# Varying an antibody Fv against a bacterial 8-oxo-dGTP diphosphatase

The target was a bacterial 8-oxo-dGTP diphosphatase: MARSNKPHFHVTAGLLWQSGMVMITKRPEGSHLAGLWEFPGGKQEAGETLEECLEREIKEELGLEVRAEKLLLTVDHEYEDRFISLYFFLCAQLGGEPKPLECEEMRWVRPEDLTQYRFPPPDKKIIERLTMEYWSDGVVE

The starting Fv, numbered sequentially along each chain: VH: QVQLVQSGAEVKKPGASVKVSCKAFGYTFIRYLIHWVRQAPGQGLEWVGWINPNRGTTNYAQKFQGRVTMTRDTSISTAYMELSRLRSDDTAVYYCARTTLLLPEDQIWGQGTMVTVSS VL: DIQMTQSPSSVSASVGDRVTIACRASESVDKDLNWYQQRPGKAPQLLIYAASSLRSGVPSRFSGSGSGTDFTLTINSLQPEDFATYYCQQIWDMPFTFGGGTKLEIK

Computed backbone of the complex, before any changes:
């Protein structure tokens, strides 16, 4: 049996805060894992940093200008057909109002209510931490 | 100035209980977990548990389950750890620490409270 | 519970030396590994979080590396203030266990 030769993707996710709530987006119909919720972000492309990836993806998905400020958590996960590294960043909103440009739906959700939504498996650790702790207004200045 | 100030040293007999306080200054008390960590003389650090001061929810290391109770009074920004049925191997310095799991850089530690359990 | 094993338990070194301290977890903790410095009679102070991220204000002679189960703290060019006890701690799963400590003594 050969070792896994699965492709390895690097995926960013942003924690955007407003009034003690975090932004989540619903995956569009026809996409992989459609109907599940996620934090806004996406796959890193060649030639960009993780921060650039996240800032680009959030602008594309929500029309927001953000700055990826601090890497909070990295989760490695193995699917049958791929290996991913998921990077969760605290984000500062620099401008704009969020609009669901590429997602089916967006919501501001209190951390204690995140357990009411279905997320992909790699998101479990960040959700555990958000629900164990109280986060308000993004706490990072 | 952000700081945690703990209550003074305690001397207890085996079988008694002790309650250590941890008063927070200079930040919004309910926004951070308070962890409790102990250190027996000449020994390493041992995690006891945490409390979420906003909700009052707790998690304890299995070793202390049934003997430790963590509470808080948000009106005076104070967390408490009570350890019951004390034995000599509970002799330690007990620390409280403000931290988050996602942003541990913001950690602040109290000065420690020595608890001595002797017959 | 995730067991954290530190080595060595003590090390003697001189000012200017390079010191490496190892920490091993009994199961993967990904990058959720903190390093602490504790001076005698003082509370522990966070040096490094997320295996390799220096806390603001920590000198660059400190560095951390590793992921999964094997982690290293390195101190380059020791200074007199670095003689202390060092602990690793995993924060992946509760209970958030510490290593047994490494006492760094002046030779």
């Amino acid at each position: 049996m050969a070792r896994s030769n699965k492709p390895h993707f690097h995926v960013t996710a942003g924690l955007l805060w407003q009034s003690g709530m975090v932004m989540i987006t619903k995956r569009p119909e026809g996409s992989h894992l459609a109907g599940l919720w996620e934090f806004p972000g996406g796959k890193q492309e060649a030639g960009e940093t993780l921060e650039e990836c996240l800032e680009r993806e959030i602008k594309e998905e929500l029309g927001l200008e953000v700055r990826a400020e601090k890497l909070l958590l990295t989760v490695d996960h193995e699917y049958e057909d791929r290996f991913i590294s998921l990077y969760f960043f605290l984000c500062a909103q620099l401008g704009g109002e969020p609009k669901p440009l590429e997602c089916e739906e967006m919501r501001w959700v209190r951390p204690e209510d995140l357990t009411q939504y279905r997320f992909p498996p790699p998101d479990k650790k960040i959700i555990e931490r958000l629900t164990m702790e109280y986060w308000s207004d993004g706490v990072v200045e | 100035q952000v700081q945690l100030v703990q209550s003074g040293a305690e001397v207890k007999k085996p079988g008694a209980s002790v309650k250590v306080s941890c008063k927070a200054f200079g930040y919004t008390f309910i926004r951070y977990l308070i962890h409790w960590v102990r250190q027996a003389p000449g020994q390493g650090l041992e995690w006891v548990g945490w409390i979420n001061p906003n909700r009052g929810t707790t998690n304890y290391a299995q070793k202390f389950q049934g003997r430790v109770t963590m509470t808080r009074d948000t009106s005076i920004s104070t967390a408490y750890m009570e350890l019951s049925r004390l034995r000599s191997d509970d002799t330690a310095v007990y620390y409280c620490a403000r931290t988050t799991l996602l942003l541990p850089e913001d950690q602040i530690w109290g000065q420690g409270t020595m608890v001595t359990v002797s017959s | 519970d995730i067991q954290m094993t530190q080595s060595p338990s003590s090390v003697s070194a001189s000012v200017g030396d390079r010191v490496t301290i190892a920490c091993r977890a009994s199961e993967s903790v990904d990058k959720d590994l903190n390093w602490y410095q504790q001076r005698p009679g003082k509370a522990p102070q966070l040096l490094i979080y997320a295996a390799s991220s220096l806390r603001s204000g920590v000198p660059s002679r400190f560095s951390g590396s590793g992921s999964g189960t094997d982690f290293t703290l390195t101190i380059n060019s020791l200074q007199p203030e670095d003689f202390a006890t060092y602990y690793c701690q995993q924060i992946w799963d509760m209970p958030f266990t510490f290593g047994g400590g490494t006492k760094l003594e002046i030779k």

All structures and mutation effects described here were predicted by computer, not measured.

## 1. Heavy-chain L101E

Heavy-chain L101, in CDR-H3, lay against target R129, M132 and E133, and its backbone hydrogen-bonded to E133. Changing it to glutamate sharply reduced predicted binding, so the starting design remained the running best.

The variant could not be placed reliably on the target. The mutation probably removed useful nonpolar packing while setting a negative charge beside target E133.

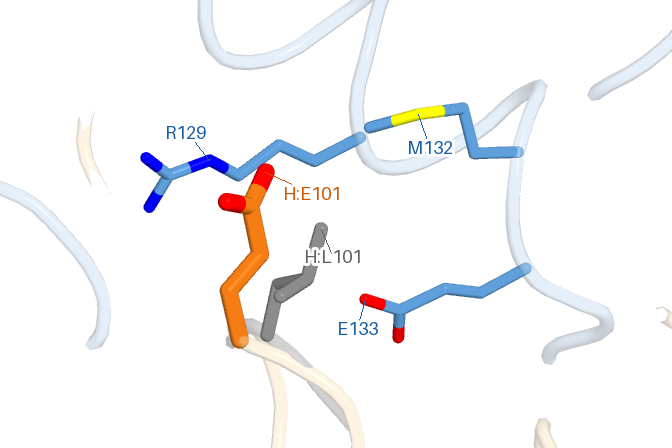
Heavy-chain L101E laid onto the earlier pose, with the old side chain gray, the new one orange, and target R129, M132 and E133 blue. Dashes in these pictures mark polar contacts in a single prediction; a bond that most other predictions lack is treated as absent in the text.

## 2. Light-chain D93N

Light-chain D93, in CDR-L3, formed a salt bridge with target K125. With asparagine in its place, predicted binding was essentially unchanged, and the mutation was not kept.

N93 still reached the lysine through a hydrogen bond, which suggests that a neutral polar partner was enough.

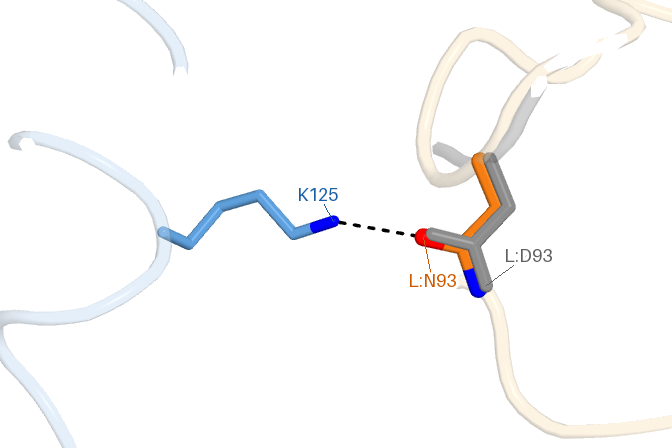
Light-chain D93N with target K125.

## 3. Heavy-chain D106L

This step put leucine at heavy-chain D106, a CDR-H3 residue with no consistent target contact. Predicted binding was greatly reduced, and the aspartate stayed.

No trustworthy complex emerged, and the contacts do not explain the loss. A hydrophobic side chain here may have disturbed the shape of the loop.

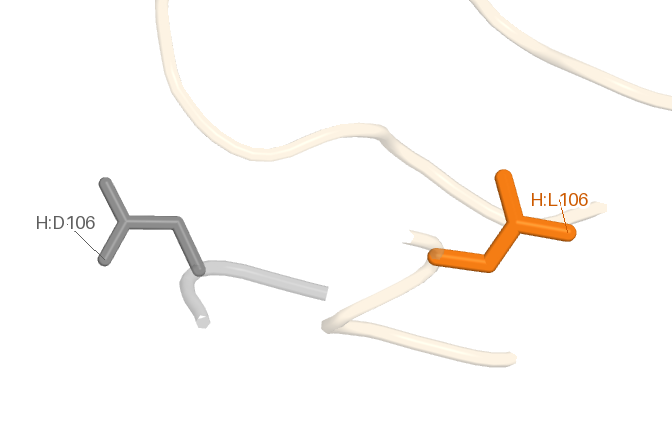
Heavy-chain D106L laid onto the earlier pose, with no target residue near enough to draw.

## 4. Light-chain Y49E

Light-chain Y49, a framework residue, only grazed target K70. Replacing it with glutamate reduced predicted binding by a wide margin, and the mutation was discarded.

An acid near a lysine can form a salt bridge, but this variant had no dependable binding geometry. The tyrosine ring may have supported the neighboring CDR-H3, as it often does in antibodies.

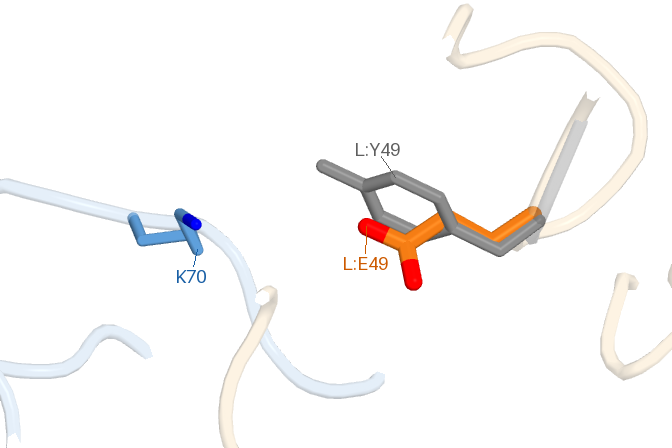
Light-chain Y49E laid onto the earlier pose, with target K70.

## 5. Light-chain D30N

In CDR-L1, light-chain D30 hydrogen-bonded to the backbone of target D76, bringing two negative charges close together. Asparagine improved predicted binding, and this variant became the running best.

N30 kept the backbone bond and nestled against target V75 and D76, while light-chain S67 gained a hydrogen bond to D76. The amide likely relieved the repulsion while preserving the size and polarity that suited the site.

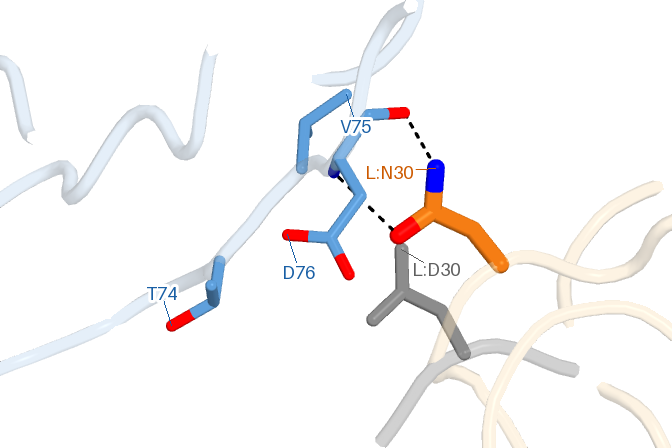
Light-chain D30N with target T74, V75 and D76.

## 6. Heavy-chain L33I

Heavy-chain L33, in CDR-H1, rested on target E133. Swapping it for isoleucine left predicted binding about the same, so leucine was retained.

I33 touched the same glutamate. Moving the branch point of the side chain apparently mattered little.

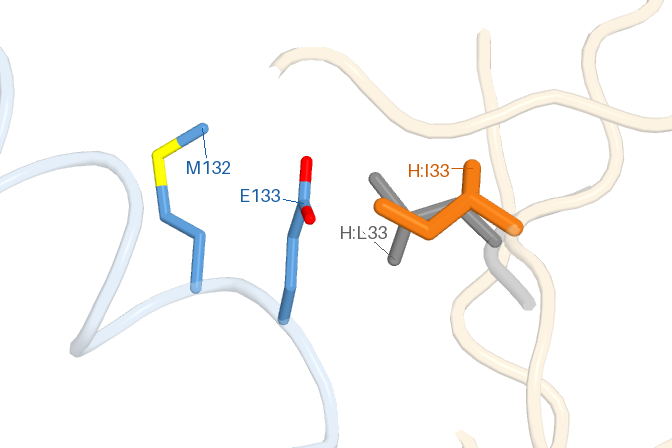
Heavy-chain L33I with target M132 and E133.

## 7. Heavy-chain T100R

In the running best, heavy-chain T100 of CDR-H3 made only glancing contact with target E133. With arginine there, predicted binding was greatly improved, and the mutation was carried forward alongside light-chain D30N.

R100 pressed against target E133. Elsewhere, heavy-chain L102 gained contact with target L73, and light-chain W92 gained contact with target V75 and a backbone hydrogen bond to target R129. The bond from light-chain S67 to target D76 disappeared. A long, positive side chain plausibly suited this acidic stretch of the target and helped both chains settle, although R100 showed no salt bridge.

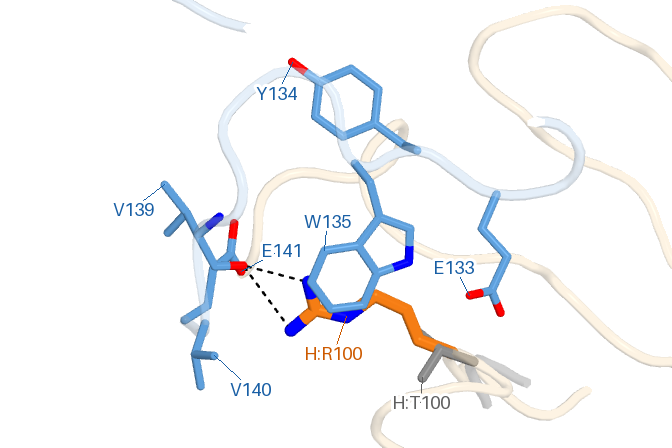
Heavy-chain T100R with target E133, Y134, W135, V139, V140 and E141.

## 8. Heavy-chain L33V + light-chain I91L

Heavy-chain L33 touched target E133, while light-chain I91, in CDR-L3, hydrogen-bonded through its backbone to target R129. Changing them to valine and leucine, respectively, reduced predicted binding, and neither mutation was kept.

Both new residues preserved those contacts, but others vanished: the salt bridge from heavy-chain R31 to target D137, the packing of heavy-chain R100 against target E133, and the backbone bond from light-chain W92 to target R129. Small changes in shape may have shifted the surrounding loops. Neither mutation was tested alone, so the loss cannot be assigned to one.

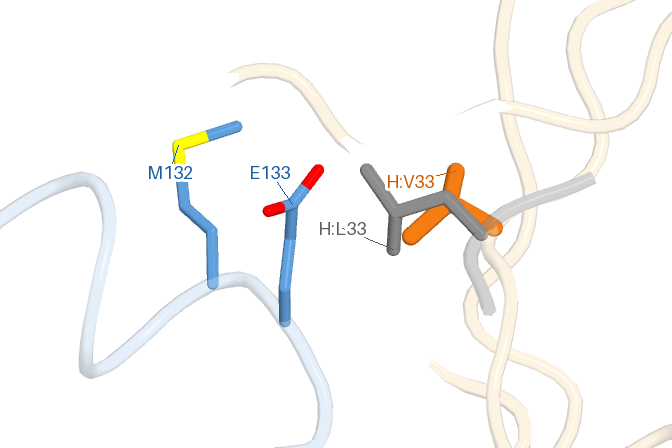
Heavy-chain L33V with target M132 and E133.

## 9. Heavy-chain L101I

Heavy-chain L101 now contacted target R129 and E133, with its backbone still bonded to E133. Isoleucine made no appreciable difference to predicted binding, and the running best stood.

I101 reproduced these contacts, and heavy-chain L102 added a backbone hydrogen bond to target E133. Unlike glutamate, isoleucine kept the position nonpolar, which probably explains why it was tolerated.

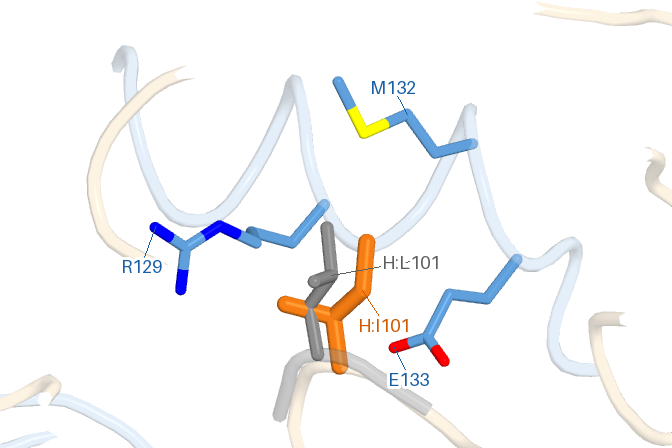
Heavy-chain L101I with target R129, M132 and E133.

## 10. Heavy-chain T28K

Heavy-chain T28, in CDR-H1, hydrogen-bonded to E141, the last residue of the target. Predicted binding was effectively unchanged by lysine, which was not adopted.

K28 formed no lasting contact, despite the nearby acid. The threonine's hydrogen bond therefore seemed to contribute little.

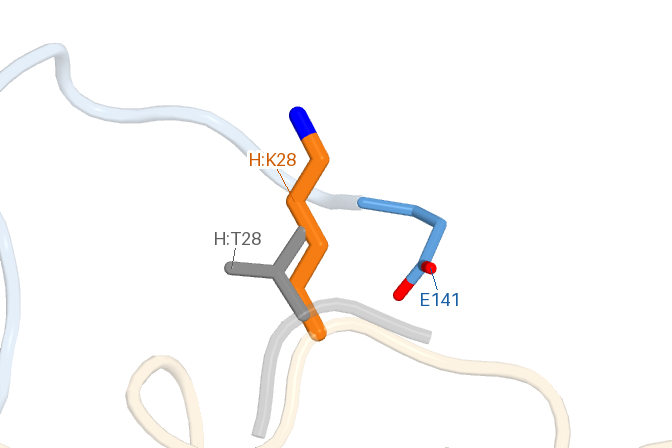
Heavy-chain T28K with target E141.

## 11. Heavy-chain D106H + light-chain K31R

Neither heavy-chain D106 in CDR-H3 nor light-chain K31 in CDR-L1 held a persistent contact with the target. Introducing histidine and arginine together improved predicted binding, and both joined the running best.

Heavy-chain H106 lay against target E141 and hydrogen-bonded to its backbone. Light-chain R31 touched target T74 and formed a salt bridge with target D76. Heavy-chain I30 and R31 gained contacts with target Y134 and V139, respectively. Heavy-chain R100 traded its packing against target E133 for a hydrogen bond to the backbone of target Y134, and light-chain W92 lost its backbone bond to target R129.

Either mutation, or both, could have produced the gain. Heavy-chain position 106 evidently did not require an acid in this setting, and histidine may have fitted where leucine did not because its side chain can form hydrogen bonds.

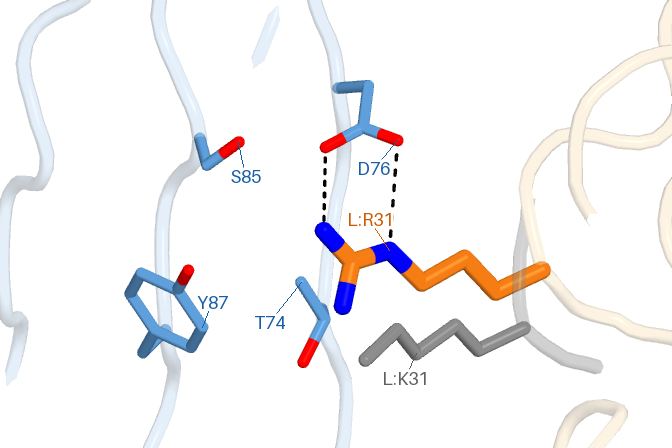
Light-chain K31R with target T74, D76, S85 and Y87.

## 12. Heavy-chain N54Y

Heavy-chain N54, in CDR-H2, leaned on target Y134. When it became tyrosine, predicted binding held roughly level, so asparagine stayed.

Y54 met the same target residue, and the larger ring found no additional partner.

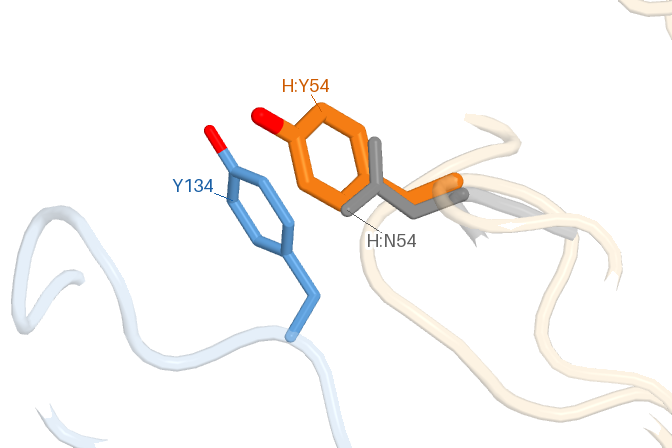
Heavy-chain N54Y with target Y134.

## 13. Heavy-chain R31Y

Heavy-chain R31, in CDR-H1, touched target Y134, V139 and E141 and formed salt bridges with D137 and E141. Tyrosine left predicted binding much as it was and was not carried forward.

Y31 kept contact with target Y134 and E141 but lost V139 and the salt bridges. Those charge pairs may have been worth little on a terminal loop, or aromatic packing may have compensated.

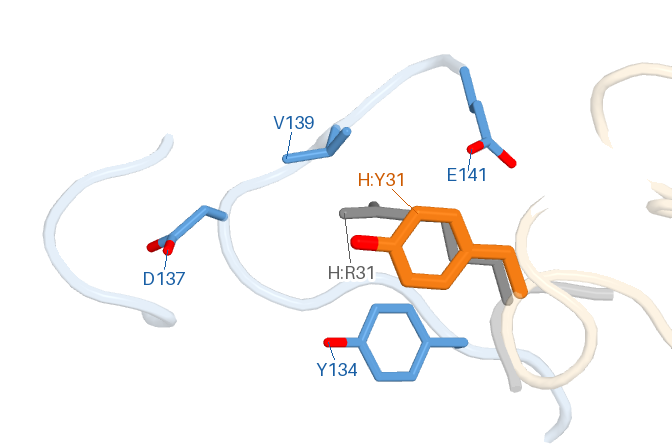
Heavy-chain R31Y with target Y134, D137, V139 and E141.

## 14. Heavy-chain L101V

This step shortened heavy-chain L101, which still lay against target R129 and E133 and bonded to E133 through its backbone. Predicted binding was practically unchanged with valine, and leucine was kept.

V101 touched target R129 and M132 and retained the backbone bond. Heavy-chain R55 gained a hydrogen bond to the backbone of target T131, while the backbones of heavy-chain L102 and light-chain W92 bonded to target E133 and R129, respectively. Across the variants at this position, nonpolar character seemed to matter more than exact shape.

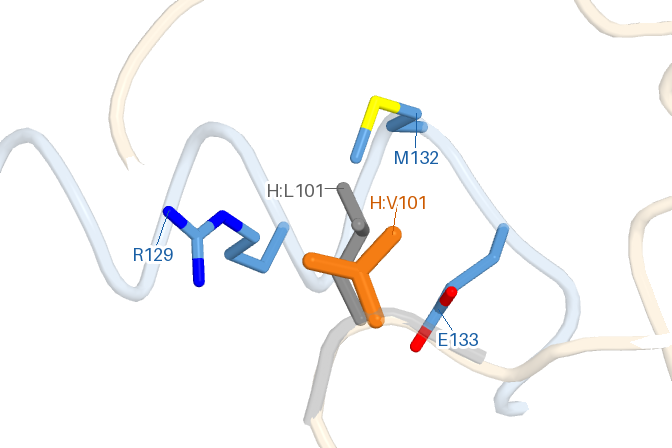
Heavy-chain L101V with target R129, M132 and E133.

## The best design

The overall best came from step 11 and carried heavy-chain T100R + D106H and light-chain D30N + K31R. Its predicted binding was greatly improved over the start, and its interface was modelled with confidence.

Its sequence: VH: QVQLVQSGAEVKKPGASVKVSCKAFGYTFIRYLIHWVRQAPGQGLEWVGWINPNRGTTNYAQKFQGRVTMTRDTSISTAYMELSRLRSDDTAVYYCARTRLLLPEHQIWGQGTMVTVSS VL: DIQMTQSPSSVSASVGDRVTIACRASESVNRDLNWYQQRPGKAPQLLIYAASSLRSGVPSRFSGSGSGTDFTLTINSLQPEDFATYYCQQIWDMPFTFGGGTKLEIK

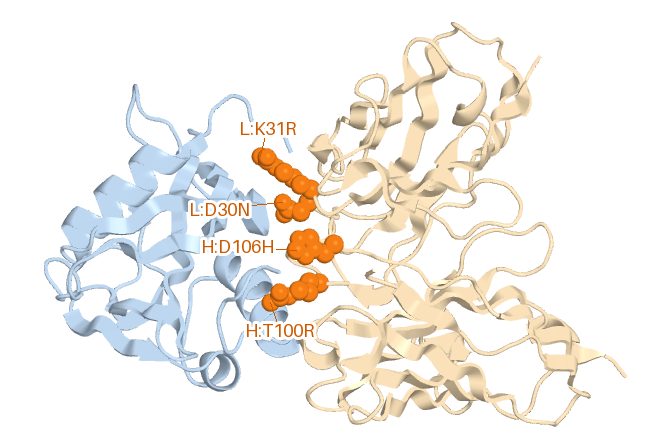
The whole final complex, with the target pale blue, the binder pale orange, and side chains that differ from the start as orange spheres.

## What this target wants from a binder

The predictions favor a nonpolar CDR-H3 tip flanked by polar side chains. Heavy-chain L102 and L103, which were never varied, covered a patch including target L72, L73, I126 and W135, and heavy-chain position 101 accepted leucine, isoleucine or valine. Arginine at heavy-chain position 100 gave the largest gain and ended up against target W135, bonded to the backbones of Y134 and V139.

Near target D76, the predictions favor a neutral amide over an acid at light-chain position 30. They also favor light-chain R31 together with heavy-chain H106, which reached target D76 and E141, respectively. Binder acids faced the target's basic residues: heavy-chain E105 paired with K70, light-chain D32 with R129, and light-chain D93 with K125. Only the last was varied, and an amide served about as well.

The single mutations tried at heavy-chain positions 28, 31, 33 and 54 made little difference, even when salt bridges were lost. The changes to avoid, on these predictions, are glutamate at heavy-chain position 101 or light-chain position 49, leucine at heavy-chain position 106, and the combination heavy-chain L33V + light-chain I91L. A residue with little target contact was not necessarily safe to replace.